# Shaping a nanobody against L-rhamnose mutarotase

The target is L-rhamnose mutarotase from Actinomycetes, an enzyme that interconverts the alpha and beta forms of the sugar L-rhamnose. The site spans strands lined with hydrophobic side chains, the neighboring helices, and loops that carry charged residues.

Target sequence: MRIALHTRVRADRVDAYEQAHREVPAELTRAIRAAGCTSWTIWRSGTELFHLLECEDYASLLAALEKLPVNMAWQARMAELLDVVHDYSDEGADAGLPVVWQL

The binder is a nanobody, a single antibody domain whose framework supports the loops CDR1, CDR2 and CDR3.

Starting nanobody sequence: QVQLVESGGGSVQPGGSLRLSCVVSGYISNIKFRGWFRQVPGKGLEWVSGIDRSDGSTYYADSVKGRFTISQDNAKNTVYLQMNSLKPEDTAMYYCAAWRRFLLGGPTKYYWGKGTQVTVSS

This is the structural model for those sequences.
């Protein structure tokens, strides 16, 4: 399944965000792949960030990551860099941006 | 209004113990986790420990595992951090936090206390 997300980096943290993603912890990337994520790309335009993920089962991916210590540390680091523009968290979890058109 | 209020910080010698408390008041919908973060001046925020509200499971950073214990008392709406075998490296401002379930690839909203200072020195 394909998941599209929109996030925003704080205006004074763009360089820090990009630097952090040059050195994503290997333990985290292994866990993401082990949980069934086969592709994850992030694009930036100014402060706007666009994500495209491909995964086997989105609910299983979230469950595998949400209690993982390396992801808790990573999310705390991202919270210092990012603005919150969408609330993708809740029990009825929004799976991301709606599709408008698909070829 | 959501408020998180920490207490129990102070100064201790290396090898000493402290117990931090965090009282949560007000309404927080959909909060899944509560926990502790710390910050040394001039450094980034570091996650220390977390507890899942729903099943009570606990999580620790490697740097504190075996020395720190997180717990909760739901009747008092309070989260505790028992800190044993304290080291000079544990000197930091400690923040109580509450946060929602993570979404993949995006930040979650955190609710923060004002912090309590822990100083470990001879």
């Amino acid at each position: 399944m394909r998941i599209a997300l929109h996030t925003r980096v704080r205006a004074d943290r763009v360089d820090a965000y990009e630097q952090a993603h040059r050195e994503v912890p290997a333990e985290l990337t292994r866990a993401i792949r082990a949980a069934g994520c086969t592709s994850w790309t992030i694009w930036r335009s100014g402060t706007e960030l666009f994500h495209l993920l491909e995964c086997e089962d989105y609910a299983s991916l979230l469950a595998a990551l949400e209690k993982l210590p390396v992801n808790m540390a990573w999310q705390a680091r991202m919270a210092e860099l990012l603005d919150v523009v969408h609330d993708y968290s809740d029990e009825g979890a929004d799976a991301g941006l709606p599709v408008v058109w698909q070829l | 209004q959501v408020q998180l209020v920490e207490s129990g910080g102070g100064s201790v010698q290396p090898g000493g113990s402290l117990r931090l408390s965090c009282v949560v008041s007000g309404y927080i919908s959909n909060i899944k986790f509560r926990g502790w973060f710390r910050q040394v001046p001039g450094k980034g925020l570091e996650w220390v420990s977390g507890i899942d509200r729903s099943d009570g499971s606990t999580y620790y950073a490697d740097s504190v595992k075996g020395r720190f214990t997180i717990s909760q008392d739901n009747a008092k709406n309070t989260v505790y951090l028992q800190m044993n075998s304290l080291k000079p490296e544990d000197t930091a401002m400690y923040y109580c936090a509450a946060w929602r379930r993570f979404l993949l690839g995006g930040p979650t909203k955190y609710y923060w206390g004002k912090g309590t200072q822990v100083t470990v020195s001879s």

Residues are numbered sequentially along each chain, without an antibody numbering scheme. Every structure and outcome here is a computed prediction, untested by experiment. Each design makes one or more swaps in the reference, the best nanobody so far, and is compared with it.

## CDR3 and the charged edge of the site

What does p.Leu103Ile do in CDR3? Predicted binding stays about the same, so the starting design remains the reference. Isoleucine keeps leucine's contact with target Tyr88 and also reaches target Ala93, while binder Lys32 is no longer close to the like charge of target Lys67. Either branched hydrophobic side chain seems to suit this spot.

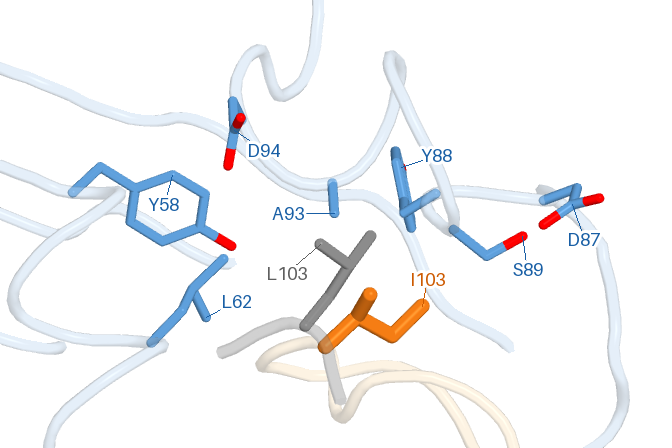
The p.Leu103Ile swap near target Tyr88 and Ala93, with the old side chain gray, the new one orange and target residues blue. Here and below, any dashes link polar atoms that lie close in one sampled model; only those that persist from model to model count as bonds in the text.

How does p.Tyr59His + p.Arg101His fare, with histidines in CDR2 and CDR3? It is predicted to bind worse. In the reference, binder Tyr59 rests against target Lys67 and Met72, and binder Arg101 forms a salt bridge with target Glu66. Histidine is smaller and mostly neutral, so it may fill neither role, but this design cannot be placed reliably and the swaps cannot be judged separately.

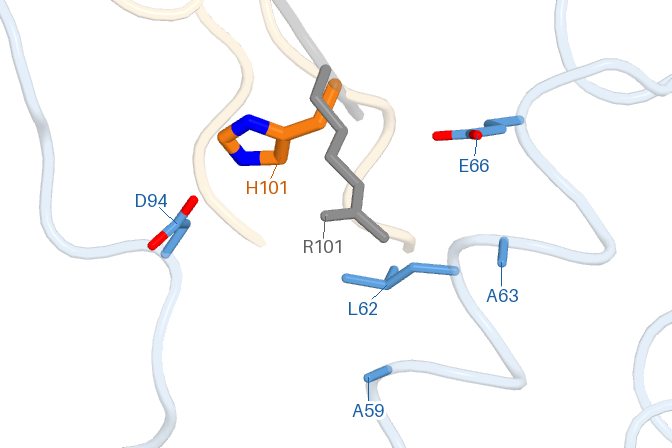
The p.Arg101His swap near target Leu62 and Glu66.

What happens when p.Asp52Ser removes a charge from CDR2? The complex is predicted to be about as stable as before, and the swap is not kept. Aspartate's salt bridge to target Lys67 disappears, and serine finds no lasting partner. Other changes may compensate: binder Thr108 gains a hydrogen bond to target Gln75, and binder Lys32 no longer sits near target Lys67.

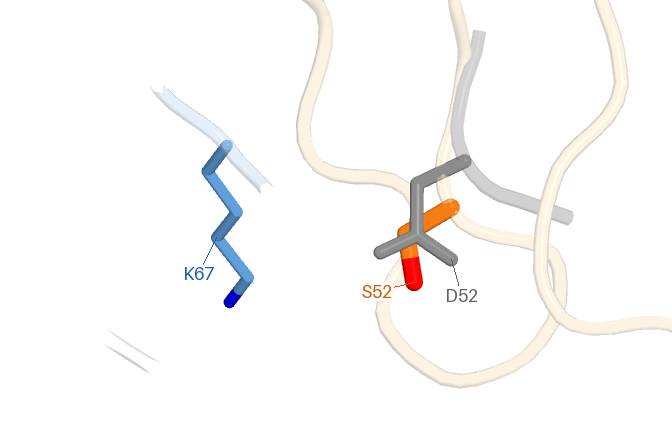
The p.Asp52Ser swap beside target Lys67.

What comes of adding leucines to CDR3 with p.Gly105Leu + p.Pro107Leu? This design is predicted to bind better and becomes the reference. Where glycine only grazes the target's strands, binder Leu105 lies against target Leu5, Trp40 and His51. Binder position 107 trades target Leu82 for Leu5, Thr7 and Tyr88.

Nearby, the backbone of binder Gly106 gains a hydrogen bond to target Gln75, although binder Leu104 loses touch with target Leu53. Covering more hydrophobic surface plausibly explains the gain, but this comparison cannot assign it to either leucine.

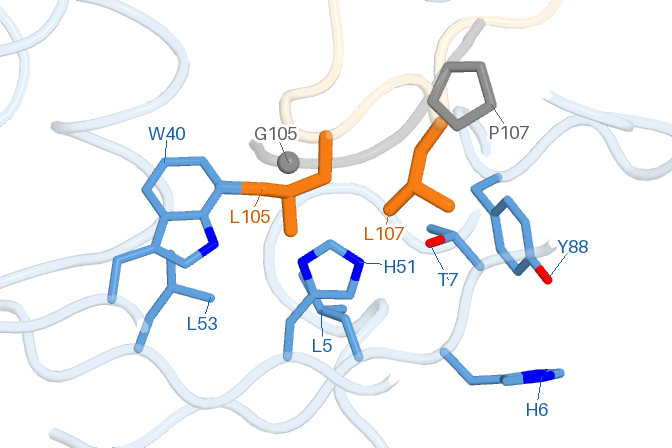
The p.Gly105Leu + p.Pro107Leu swaps among target Leu5, Thr7, Trp40, His51 and Tyr88.

How does CDR2 respond to the ring introduced by p.Asp55Tyr? The swap is predicted to destabilize the complex greatly. Binder Asp55 pairs with the positive charge of target Lys67, which neutral, bulky tyrosine cannot do. Losing that salt bridge is a likely cause, though the new arrangement is uncertain.

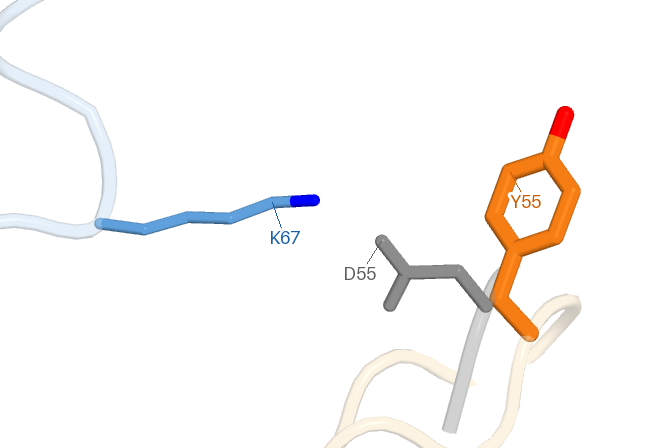
The p.Asp55Tyr swap beside target Lys67.

## Loop side chains along the helices and strands

What if p.Phe102Trp enlarges a ring in CDR3? The nanobody is predicted to bind worse. Binder Phe102 fits against Glu66, Met72 and Gln75 on the target's helices. No dependable structure emerges with tryptophan, which may be too broad for that space.

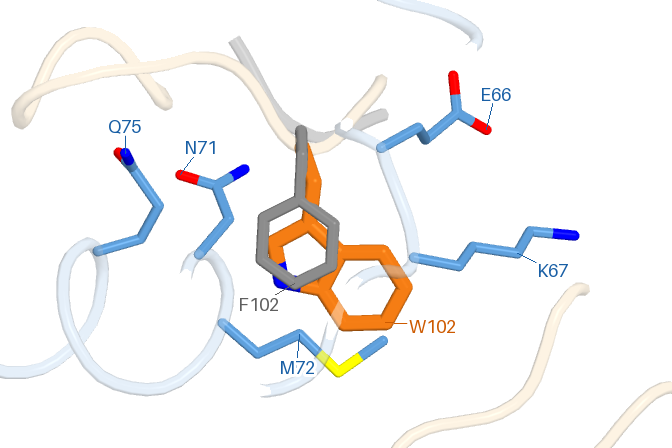
The p.Phe102Trp swap near target Glu66, Met72 and Gln75.

Further along CDR3, what is the effect of p.Thr108Tyr? It is predicted to destabilize the complex. Binder Thr108 only brushes target Gln75 and Val84, and where tyrosine would settle is unclear. A light contact does not necessarily mean there is room for a large ring.

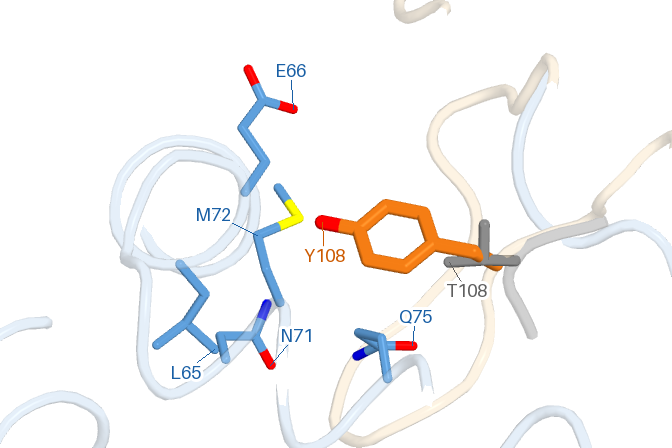
The p.Thr108Tyr swap near target Asn71, Met72 and Gln75.

How does the same loop take p.Gly106Ala + p.Leu107Arg? This design is predicted to bind far worse, and its position on the target is unresolved. In the reference, binder Gly106 hydrogen-bonds through its backbone to target Gln75, and binder Leu107 nestles against target Leu5, Thr7 and Tyr88. Alanine could restrict the backbone, while arginine could bring a charge into largely nonpolar surroundings. Either might account for the loss.

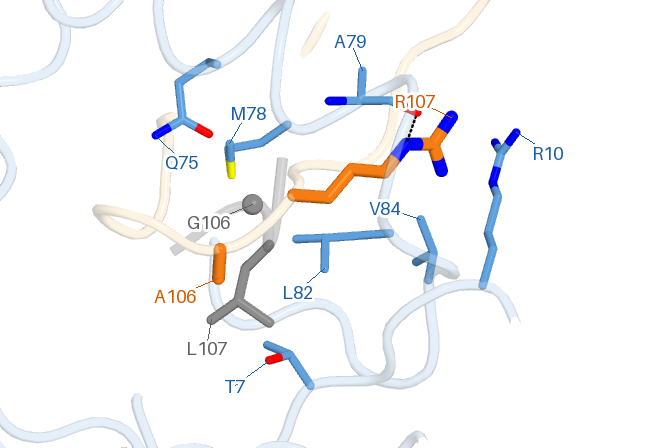
The p.Gly106Ala + p.Leu107Arg swaps near target Thr7, Gln75 and Leu82.

In CDR1, what follows from p.Phe33Val? The design is predicted to bind worse. The phenylalanine ring leans on target Glu66, whereas valine makes no persistent contact, probably because it is too short.

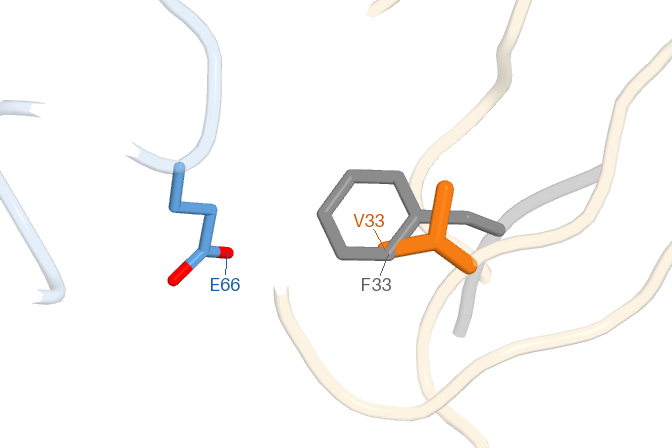
The p.Phe33Val swap beside target Glu66.

## CDR3 and the target's acidic residues

What does a positive charge do in CDR3 with p.Leu103Arg? It is predicted to destabilize the complex. Binder Leu103 sits against target Tyr88, and the arginine version has no trustworthy placement. Since isoleucine is tolerated here, the target's ring appears to prefer a nonpolar neighbor.

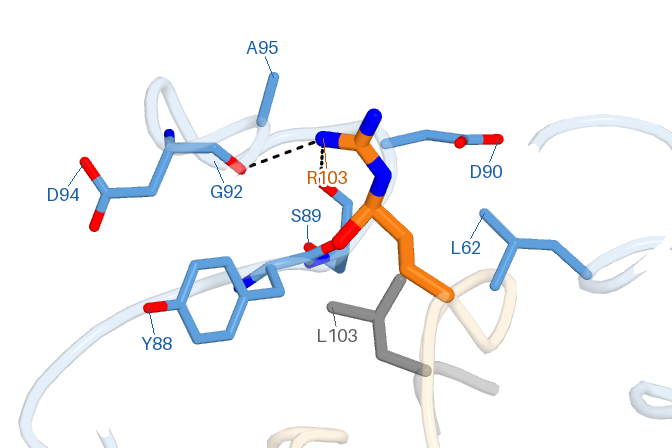
The p.Leu103Arg swap near target Tyr88, Asp90 and Asp94.

And if p.Arg101Tyr exchanges a CDR3 charge for a ring? The nanobody is predicted to bind much worse. Binder Arg101 bridges to target Glu66 and lies along target Ser89. Tyrosine's contacts cannot be read with confidence, but it lacks both the charge and the flexible reach that seem useful here.

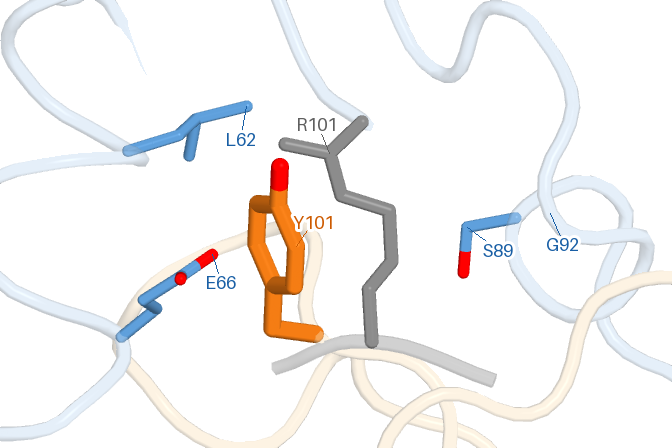
The p.Arg101Tyr swap near target Glu66 and Ser89.

What about p.Arg101Ile + p.Tyr111Gln, toward opposite ends of CDR3? Together they are predicted to destabilize the complex, leaving its geometry in doubt. Isoleucine cannot form the salt bridge to target Glu66, and glutamine may not reproduce the hydrogen bond from binder Tyr111 to target Asp87. The result fits a preference for arginine at 101 without isolating it.

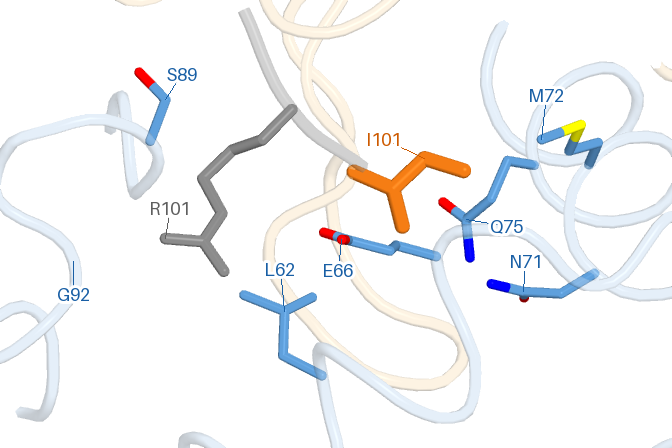
The p.Arg101Ile swap near target Leu62, Glu66 and Ser89.

Where does p.Leu107Pro + p.Lys109Glu lead? This CDR3 design is predicted to bind worse, with no clear docking arrangement. Restoring proline removes the leucine that meets target Leu5, Thr7 and Tyr88. Binder Lys109 hydrogen-bonds to the backbone of target Val84 and touches target Asp87, which might repel a glutamate. Both swaps are plausible causes.

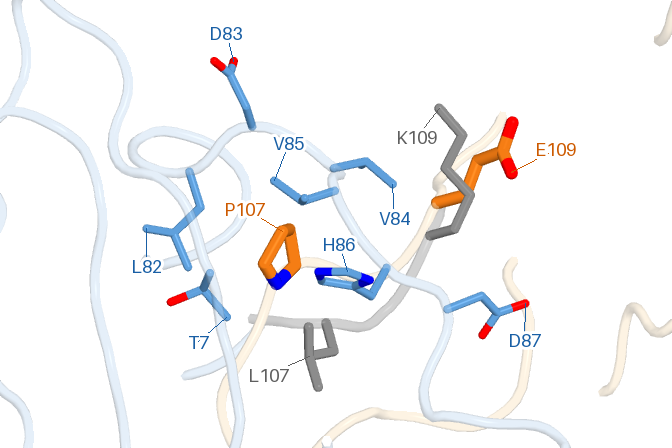
The p.Leu107Pro + p.Lys109Glu swaps near target Thr7, Val84 and Asp87.

## Around target Glu66 and Lys67

What changes when p.Asp55Glu lengthens an acid in CDR2? The design is predicted to bind worse. Glutamate keeps the salt bridge to target Lys67, but binder Asp52 loses its own. Binder Lys32 also gains contact with target Glu66, and binder Lys109 leaves target Asp87. Because removing Asp52 makes little difference in the starting design, its lost bridge is an incomplete explanation, and the longer acid may simply fit less well.

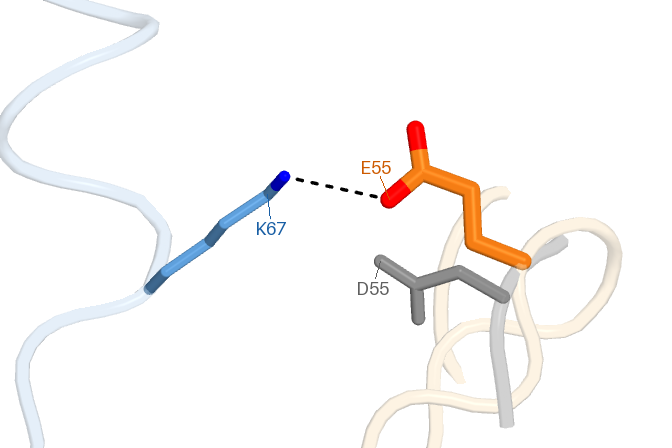
The p.Asp55Glu swap beside target Lys67.

How does CDR1 do with the polar ring of p.Phe33His? The swap is predicted to stabilize the complex greatly, and this design becomes the reference. Histidine keeps the contact with target Glu66, adds a hydrogen bond to it and reaches target Lys67. Set beside the valine result, this suggests that a ring able to hydrogen-bond suits this charged patch.

The effects spread further. Binder Ser57 gains a hydrogen bond to target Lys67, and binder Trp99 takes over from binder Phe102 against target Met72, while contacts with target Ser89 and Asp87 loosen.

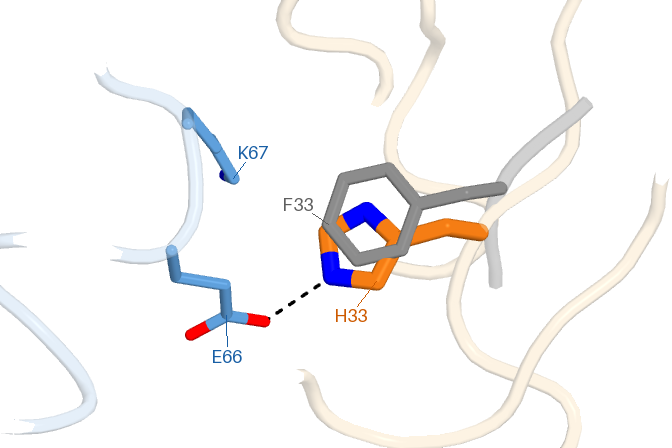
The p.Phe33His swap beside target Glu66 and Lys67.

What results from p.Asp55Pro + p.Gly106Ser, in CDR2 and CDR3? The pair is predicted to destabilize the complex severely. Proline gives up the salt bridge to target Lys67 without a steady replacement, and binder Lys32 loses a bridge to target Glu66. Serine, like glycine in this reference, only skims the target around Gln75 and Leu82. The other designs at position 55 point toward the missing aspartate, though serine may contribute.

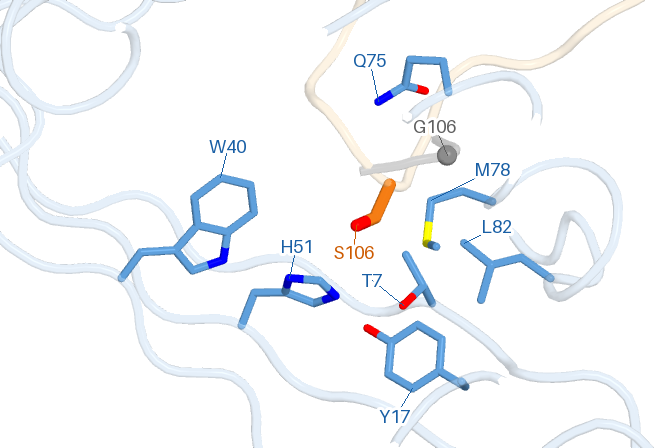
The p.Gly106Ser swap near target Thr7, His51, Gln75 and Leu82.

## The middle and base of CDR3

What happens if p.Leu105Gly restores the starting residue in mid-CDR3? The design is predicted to bind better and takes over as the reference. Leucine, by now resting on target Trp40 and Trp74, gives way to a glycine that makes only glancing contacts. Meanwhile, binder Arg101 regains target Ser89, binder Leu104 meets target Tyr58, and binder Lys109 hydrogen-bonds to the backbone of target Val84. Binder His33 and Tyr110 stop pressing on target Glu66 and Ala79, respectively.

Glycine may let the rest of the loop settle more comfortably. This hints that Leu107 is the useful member of the earlier leucine pair, although His33 has since changed the setting.

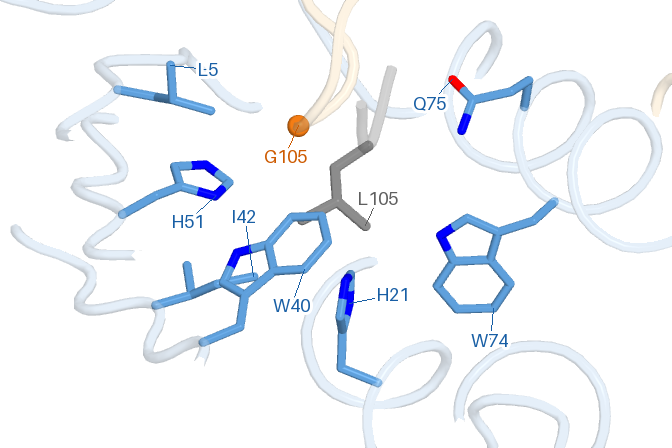
The p.Leu105Gly swap near target Trp40, His51 and Trp74.

At the base of CDR3, how does p.Trp99Tyr + p.Arg100Lys compare? It is predicted to bind far worse. Binder Trp99 covers target Met72, and binder Arg100 forms salt bridges with target Asp87 and Asp90. A smaller ring may cover less, and lysine may not span the acids as arginine's broad tip does. The new structure is too uncertain to tell which matters.

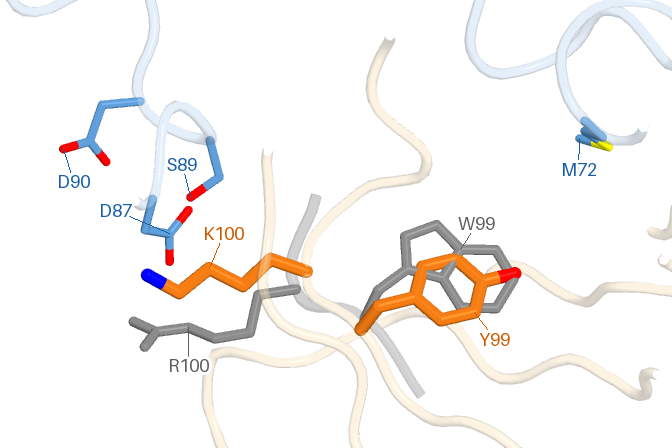
The p.Trp99Tyr + p.Arg100Lys swaps near target Met72, Asp87 and Asp90.

## The interface as a whole

The best design overall is p.Phe33His + p.Pro107Leu relative to the starting nanobody, and it is predicted to bind far better than that start.

Final nanobody sequence: QVQLVESGGGSVQPGGSLRLSCVVSGYISNIKHRGWFRQVPGKGLEWVSGIDRSDGSTYYADSVKGRFTISQDNAKNTVYLQMNSLKPEDTAMYYCAAWRRFLLGGLTKYYWGKGTQVTVSS

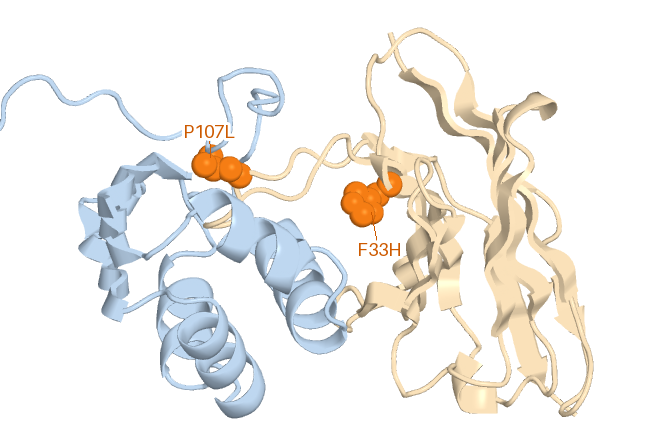
The whole final complex, with the target pale blue, the binder pale orange and side chains that differ from the start as orange spheres.

The predictions favor a hydrophobic center in the binder's CDR3: Phe102 against the target's helices, leucine or isoleucine at 103 against target Tyr88, Leu104 by target Trp40 and Tyr58, and Leu107 by target Leu5 and Thr7. Glycine is preferred at binder position 105 in this setting, and possibly at 106. The binder's framework residues Phe37, Leu45 and Trp47 add helix contacts, though no design tests them.

Around that center, the predictions favor complementary polar groups. Target Lys67 is met by binder His33, Ser57 and the short acid Asp55, while the target loop carrying Asp87 and Asp90 is met by binder Arg100, Arg101, Lys109 and Tyr111. They argue against replacing binder Asp55 or Arg101, shrinking position 33 to valine, putting bulkier aromatics at 102 or 108, and introducing positive charge into the hydrophobic center.